This site asks a binder to solve two chemical problems at once. Its strands present aromatic and aliphatic side chains that favor burial, while a neighboring loop carries acidic groups that are costly to pull out of water. The target is an antitoxin, or possibly one domain of it, from an unclassified Candidatus Gastranaerophilales organism, and the binder is a 126-residue nanobody. Nothing here is measured: the structures and the effects on binding are all computed predictions.

Target sequence: MKTRFYYQIDYIDENGFANYIDTFCENKLKKAKKHWKILSLAQACISRDTYFVLDMYSYQEDETGLAIDDTDEWIKQILPERK

Starting nanobody: QVQLVESGGGLVQAGDSLRLSCAASGRTNAINFMAWFRQAPGKEREFVAAIHLRYGGTYYADSVRGRFTISKDNAKNTVNLRMNSLKSEDTAIYYCAALLFKVNSYIPGEEYYKYWGQGTQVTVSS

Folding the sequences together gives this model.
């Protein structure tokens, strides 16, 4: 098995629920950050109780390169940066 | 693989408060939500409350809203349910459950929760 990564943007609503927006493969971190920033700037004009996060996740691939179900794990929040 | 262990159940009087705890171990980074369900004698298991482990969002069944509070302790991978103003109809076995990363939207549906604890009995006498 081989560990792979991806980046995901979620919208965090005023109740603290995460709502899926988009994913980016492991070599597209710069694109993901750019998209996060665009979304976050627009949201600041609308509501202060909601925000976007960009998180890093891992999953496993089998020897044929197929993703293995139920192997996803959260690794860290990329943006906004946390203390 | 995730293991869930509930504690804190017991016999109390109507109007009392009680705190349940659920400790998670194993692949805890795979968990998106932790929730409490309950099953009263002769009834189907029903959703009580859930919390998002990352972002803290909470969701409550209407029957417990305002009386029960779900909270998390990330340092211990533990979720608590504080139950205030208990009524006899709150008598049930309370189950802790874990919903994995791939299901973000349907919090009350028990079929989406992959891992379950053994249950802890709560009895409220009037």
């Amino acid at each position: 098995m081989k560990t792979r990564f991806y980046y995901q943007i979620d919208y965090i609503d005023e109740n603290g629920f995460a709502n899926y927006i988009d994913t980016f493969c492991e070599n597209k971190l710069k694109k993901a950050k750019k998209h996060w920033k665009i979304l976050s700037l627009a949201q600041a004009c609308i509501s202060r109780d909601t925000y976007f996060v960009l998180d890093m996740y891992s999953y496993q691939e089998d020897e044929t390169g197929l993703a293995i179900d139920d192997t996803d794990e959260w690794i860290k929040q990329i943006l906004p940066e946390r203390k | 693989q995730v293991q869930l262990v509930e504690s804190g159940g017991g016999l109390v009087q109507a109007g009392d408060s009680l705190r349940l705890s659920c400790a998670a171990s194993g692949r805890t980074n795979a968990i998106n939500f932790m929730a409490w369900f309950r099953q009263a004698p002769g009834k189907e298991r029903e959703f009580v409350a859930a919390i998002h482990l990352r972002y803290g969002g909470t969701y409550y069944a209407d029957s417990v809203r305002g009386r029960f509070t779900i909270s998390k302790d990330n340092a211990k991978n533990t979720v608590n349910l504080r139950m205030n103003s208990l009524k006899s109809e709150d008598t049930a076995i309370y189950y802790c459950a874990a919903l994995l990363f791939k299901v973000n939207s349907y919090i009350p549906g028990e079929e989406y929760y992959k891992y379950w604890g053994q249950g802890t009995q709560v009895t409220v006498s009037s």

Numbering is sequential along each chain and follows no antibody scheme. Every substitution is in the binder, and each step is compared with the parent, the best design so far.

## Step 1: Phe101Leu

With Phe101Leu in CDR3, predicted binding is stronger. The phenylalanine rests against target Tyr57 and Asp72; leucine keeps those partners and also reaches target Glu73 and Trp74. A smaller, branched side chain may settle into this spot more easily than a flat ring. Leu101 is carried forward.

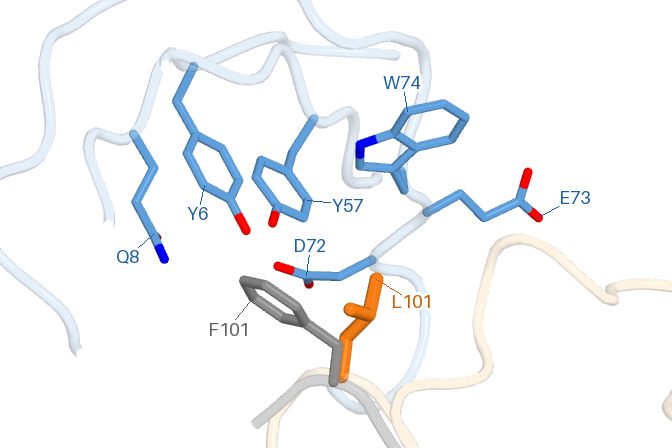
Phe101Leu near target Tyr57, Asp72, Glu73 and Trp74, with the old side chain gray, the new one orange and target residues blue. Only one of the repeated predictions is pictured each time, with dashes for its possible hydrogen bonds; the discussion ignores those that don't recur across predictions.

## Step 2: Leu53Trp and Tyr59Arg

The CDR2 pair Leu53Trp and Tyr59Arg comes out ahead in the prediction. Position 53 has no consistent target contact before or after. At 59, arginine lies against target Phe17, which tyrosine does not steadily reach. A cation can interact favorably with an aromatic ring, but neither substitution is tested alone, so the credit is shared. Both join the parent.

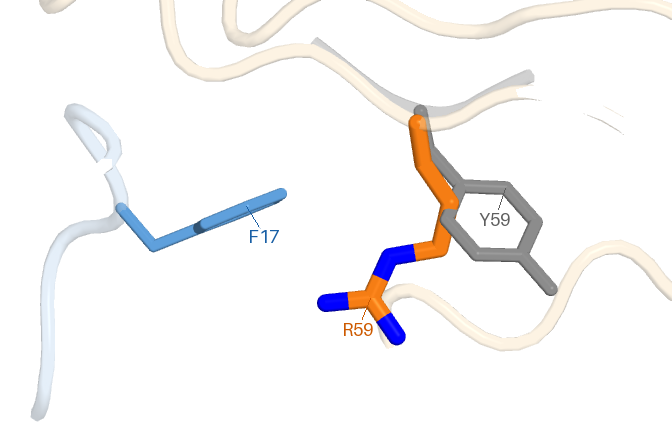
Tyr59Arg beside target Phe17.

## Step 3: Gly57Ile and Leu101Tyr

Combining Gly57Ile in CDR2 with Leu101Tyr makes predicted binding much weaker. In the parent, Gly57 forms a backbone-to-backbone hydrogen bond with target Gly16, and Leu101 touches target Tyr57, Asp72 and Glu73. The variant cannot be placed reliably on the target. Both substitutions add bulk, and this step cannot separate their effects.

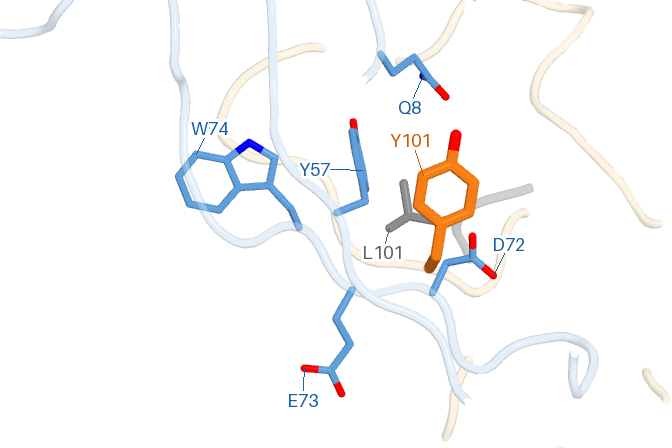
Leu101Tyr among target Tyr57, Asp72, Glu73 and Trp74.

## Step 4: Lys102Arg

Lys102Arg in CDR3 leaves predicted binding about the same. Both side chains form a salt bridge with target Asp72, and arginine also touches target Tyr6. Either cation seems to suit the acidic loop, and the parent keeps lysine.

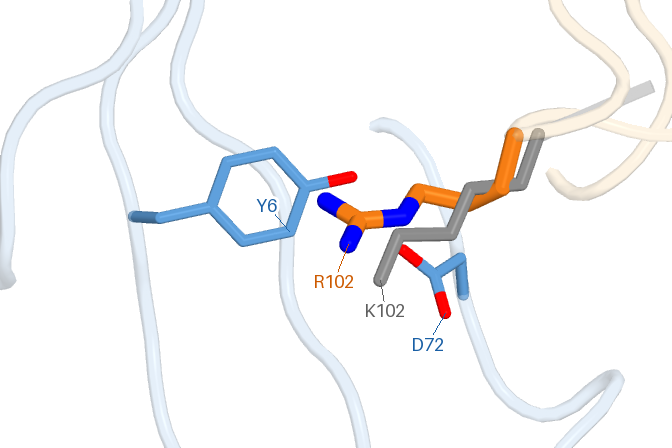
Lys102Arg with target Tyr6 and Asp72.

## Step 5: His52Asp and Tyr55Ser

His52Asp with Tyr55Ser, both in CDR2, falls far behind in the prediction. The parent's Tyr55 lies against target Ile12 and Val53 and hydrogen-bonds to target Asp55 and Gln77. Serine gives all this up for a hydrogen bond to the target's Gly16 backbone. At 52, histidine's contact with target Ala18 becomes a hydrogen bond to that residue's backbone, plus contact with target Phe17.

Binder Arg54 gains a salt bridge to target Asp10 and a hydrogen bond to target Tyr57, while Lys102 loses its salt bridge. The new polar contacts probably cannot replace a well-seated tyrosine, though Asp52 may also contribute.

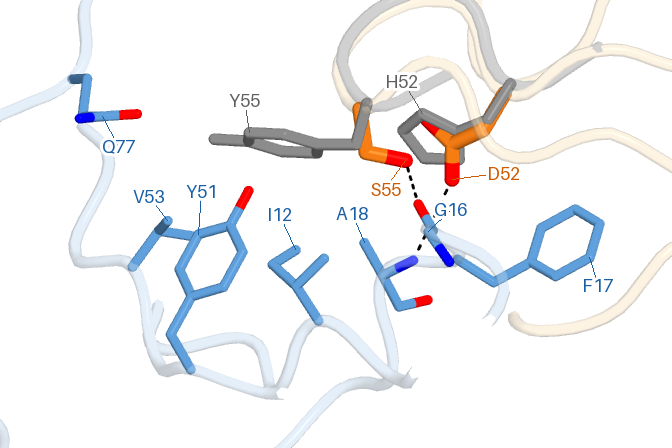
Tyr55Ser and His52Asp near target Ile12, Gly16, Phe17, Ala18, Val53 and Gln77.

## Step 6: Ile107Leu

Predicted binding is essentially unchanged by Ile107Leu in CDR3. Leucine reaches target Phe17, where isoleucine has no stable contact, but the salt bridge from binder Lys102 to target Asp72 disappears. The two effects may cancel, and the substitution is not kept here.

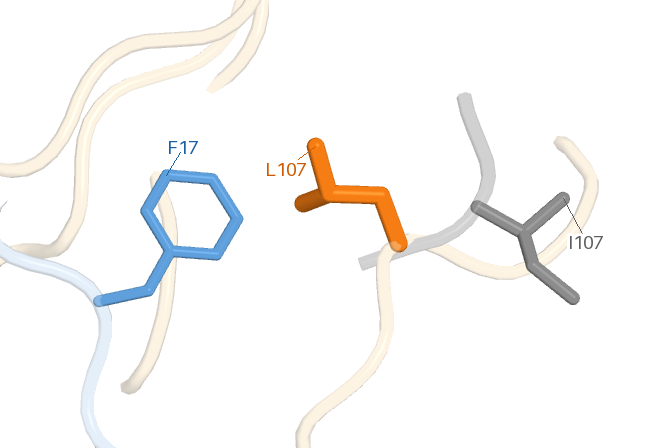
Ile107Leu beside target Phe17.

## Step 7: Gly57Ile

Gly57Ile alone makes predicted binding much weaker. No dependable arrangement of the complex emerges to replace the one in which binder Gly57 bonds to target Gly16. Glycine allows close backbone approach and unusual backbone angles, and isoleucine probably denies one or both. This substitution could account for step 3 by itself, leaving the effect of Tyr101 unknown.

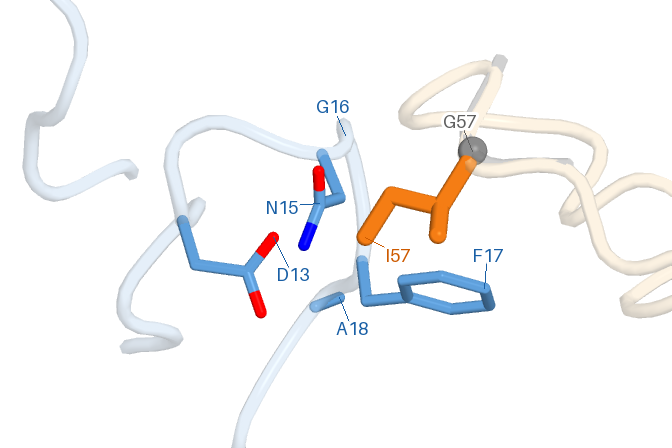
Gly57Ile overlaid on the parent's pose, near target Asn15, Gly16 and Phe17.

## Step 8: Gly57Asn and Arg59Lys

The variant carrying Gly57Asn and Arg59Lys comes out far behind in the prediction. Asparagine touches target Gly16 but lacks the backbone hydrogen bond. Lysine only grazes target Phe17, and binder His52 loses contact with target Ala18. CDR2 seems to sit less snugly on the strand, although either substitution could contribute.

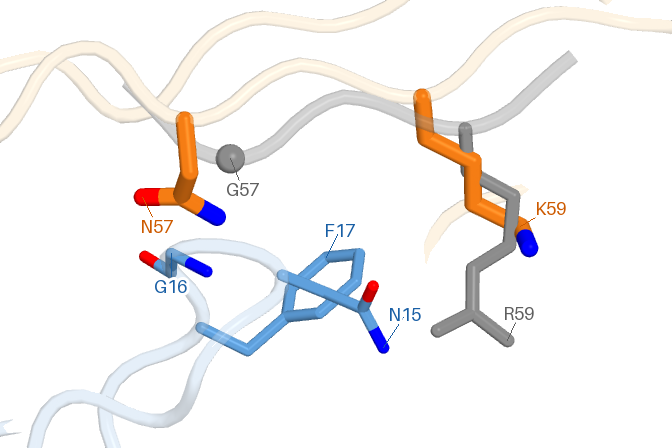
Gly57Asn and Arg59Lys near target Asn15, Gly16 and Phe17.

## Step 9: Arg54Phe and Tyr55Val

Predicted binding is much weaker with Arg54Phe and Tyr55Val in CDR2. The parent's Arg54 lies against target Trp74, next to the mixed nonpolar and polar contacts of binder Tyr55. The variant's placement is too uncertain to read new contacts. Valine lacks tyrosine's reach and hydroxyl, a plausible cause, but losing the arginine may matter too.

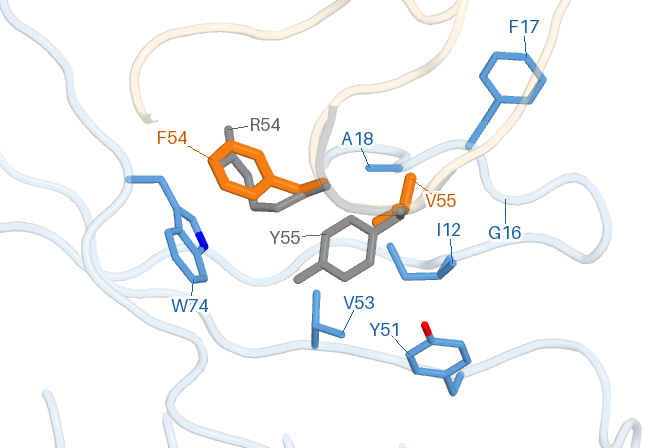
Tyr55Val and Arg54Phe overlaid on the parent's pose, near target Ile12, Val53 and Trp74.

## Step 10: Arg27His and Gly57Asn

Arg27His in CDR1, paired with Gly57Asn, lands far behind in the prediction, with no trustworthy model of the complex. The parent's Arg27 hydrogen-bonds to the backbone of target Asp70, Thr71 and Asp72 and forms a salt bridge with target Glu73. Histidine, shorter and mostly neutral, is unlikely to reproduce this. Its cost is unclear, however, because Asn57 also disturbs the position facing target Gly16.

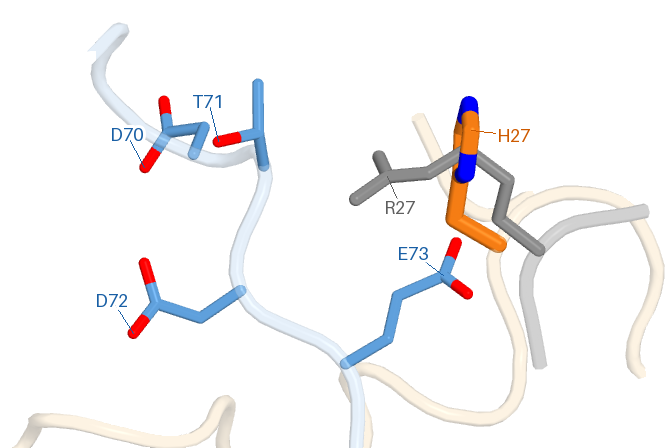
Arg27His near target Asp70, Thr71, Asp72 and Glu73.

## Step 11: Arg54Leu and Gly57Val

Arg54Leu and Gly57Val together give much weaker predicted binding. They replace the residues that meet target Trp74 and Gly16, and the position of the binder becomes uncertain. Valine branches next to the backbone, as isoleucine does, so it may cause the same trouble as in step 7. Little can be concluded about Leu54.

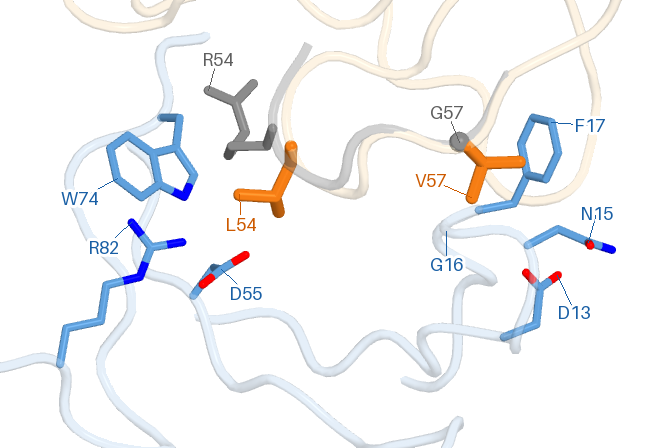
Gly57Val and Arg54Leu overlaid on the parent's pose, near target Gly16, Phe17 and Trp74.

## Step 12: Asn29Ile and Thr58Tyr

With Asn29Ile in CDR1 and Thr58Tyr in CDR2, the design falls far behind in the prediction. Residue 29 keeps its backbone hydrogen bond to target Trp74, but its packing shifts from that residue to target Glu73. Residue 58 only brushes target Asn15 and Phe17 either way. Binder Lys102 leaves target Asp72, while binder Arg59 gains a salt bridge to target Asp13 and Ile107 meets target Phe17. These mixed changes do not clearly explain so large a loss.

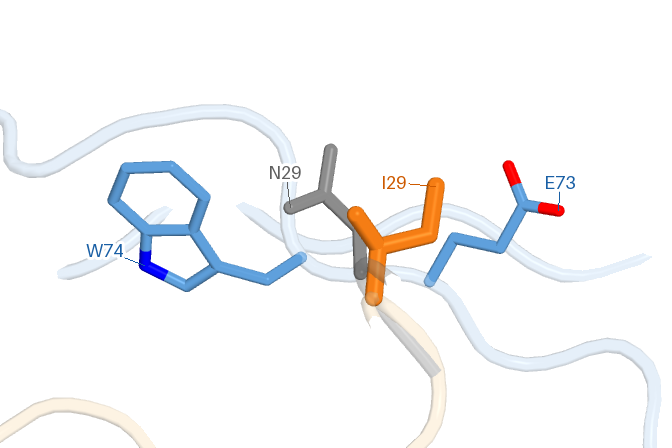
Asn29Ile beside target Glu73 and Trp74.

## Step 13: Val103Asp

Val103Asp in CDR3 makes no appreciable difference to predicted binding. Valine has no regular target partner, and aspartate brings a negative charge near target Asp70. Repulsion might be expected, but exposure to water may soften it. The parent retains valine.

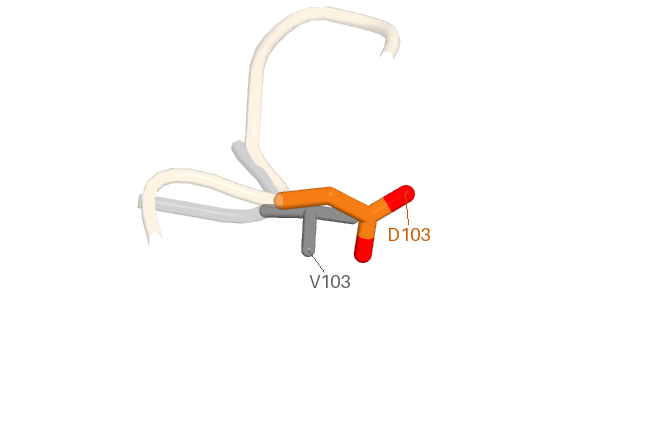
Val103Asp, with no target residue close enough to be drawn.

## Step 14: Arg27Phe and Leu100Pro

Predicted binding is weaker after Arg27Phe and, in CDR3, Leu100Pro. Phenylalanine has neither charge nor side-chain hydrogen-bond donors, and arginine's network with the target's acidic loop shrinks to a glancing contact with Glu73. Proline loses leucine's light touch on target Asp70. The missing network is a likely cause, though proline could also reshape CDR3.

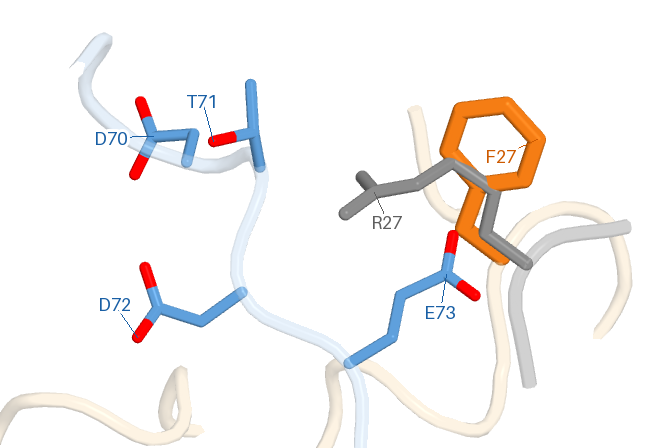
Arg27Phe near target Asp70, Thr71, Asp72 and Glu73.

## Step 15: Lys102Arg and Ile107Leu

Together, Lys102Arg and Ile107Leu come out ahead in the prediction, although each alone changes little. Arg102 keeps lysine's contact and salt bridge with target Asp72, and position 107 has no persistent target contact before or after. The contacts therefore do not explain the gain. Both substitutions enter the parent.

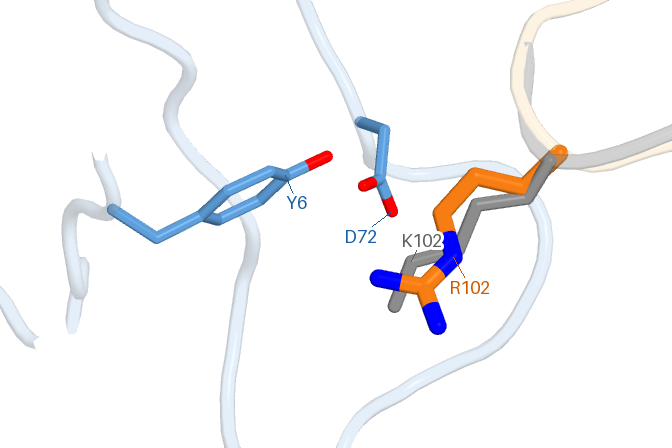
Lys102Arg near target Tyr6 and Asp72.

## Step 16: Arg27Asn and Gly57Ser

Arg27Asn with Gly57Ser leaves predicted binding much weaker. Asn27 hydrogen-bonds to target Glu73 but loses the salt bridge and the bonds to the loop's backbone. Ser57 touches target Gly16 and Phe17 without glycine's backbone hydrogen bond. Even a small side chain may be too much at 57, although the two losses cannot be weighed separately.

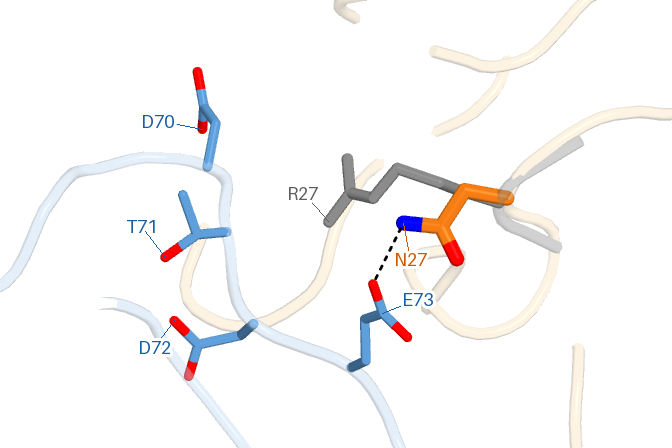
Arg27Asn near target Asp70, Thr71, Asp72 and Glu73.

## Step 17: Phe33Trp and Tyr55Leu

Phe33Trp in CDR1, together with Tyr55Leu, comes out far behind in the prediction. Either ring at 33 contacts target Phe17. Leu55 still reaches target Ile12, but loses target Val53 and the hydrogen bonds to target Asp55 and Gln77. Binder Arg54 picks up target Asp55 and Tyr57, while binder Gly57 loses its bond to target Gly16. Hydrophobicity alone seems insufficient at 55, though the larger ring at 33 may share responsibility.

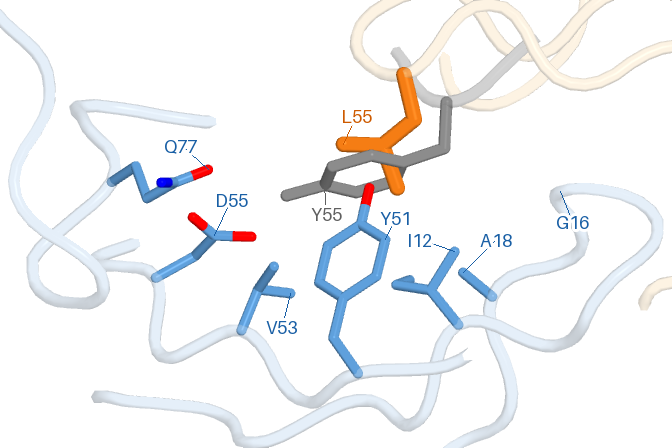
Tyr55Leu among target Ile12, Val53, Asp55 and Gln77.

## What the target wants

The best design is the one from step 15, carrying Leu53Trp, Tyr59Arg, Phe101Leu, Lys102Arg and Ile107Leu. Its predicted binding is much stronger than that of the starting nanobody, and its modelled interface is of moderate confidence.

Final sequence: QVQLVESGGGLVQAGDSLRLSCAASGRTNAINFMAWFRQAPGKEREFVAAIHWRYGGTRYADSVRGRFTISKDNAKNTVNLRMNSLKSEDTAIYYCAALLLRVNSYLPGEEYYKYWGQGTQVTVSS

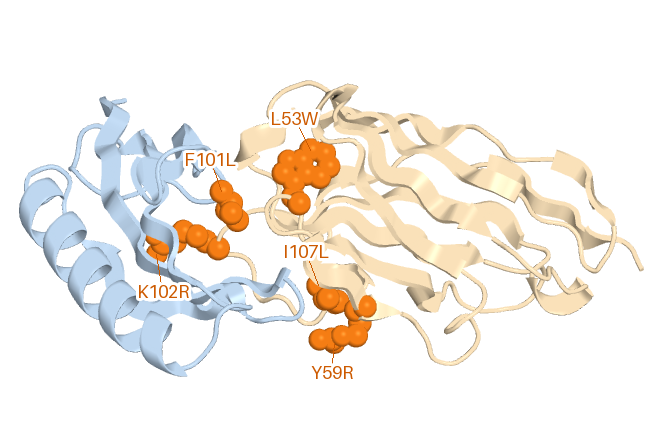
The final complex, with the target pale blue, the binder pale orange and the side chains that differ from the start as orange spheres.

Along the target's strands, the predictions favor glycine at binder position 57, bonded backbone to backbone with target Gly16. They also favor tyrosine at 55, which covers target Ile12 and Val53 while hydrogen-bonding to target Asp55 and Gln77. Binder Phe33 and His52 meet target Phe17 and Ala18, and binder Asn29 and Arg54 meet target Trp74, though none of these four is varied alone.

At the acidic loop, the models favor cations: binder Arg27 for target Glu73 and the nearby backbone, arginine or lysine at 102 for target Asp72, and binder Lys114, never varied, for target Asp70. Leucine is preferred to phenylalanine at 101. Binder Trp53, Arg59 and Leu107 arrive in favorable pairs but are not among the final interface contacts, so their roles remain uncertain.

Above all, the predictions argue against adding a side chain at binder position 57. On the evidence of paired substitutions, they also argue against replacing Tyr55 with a smaller residue or removing the charge and reach of Arg27.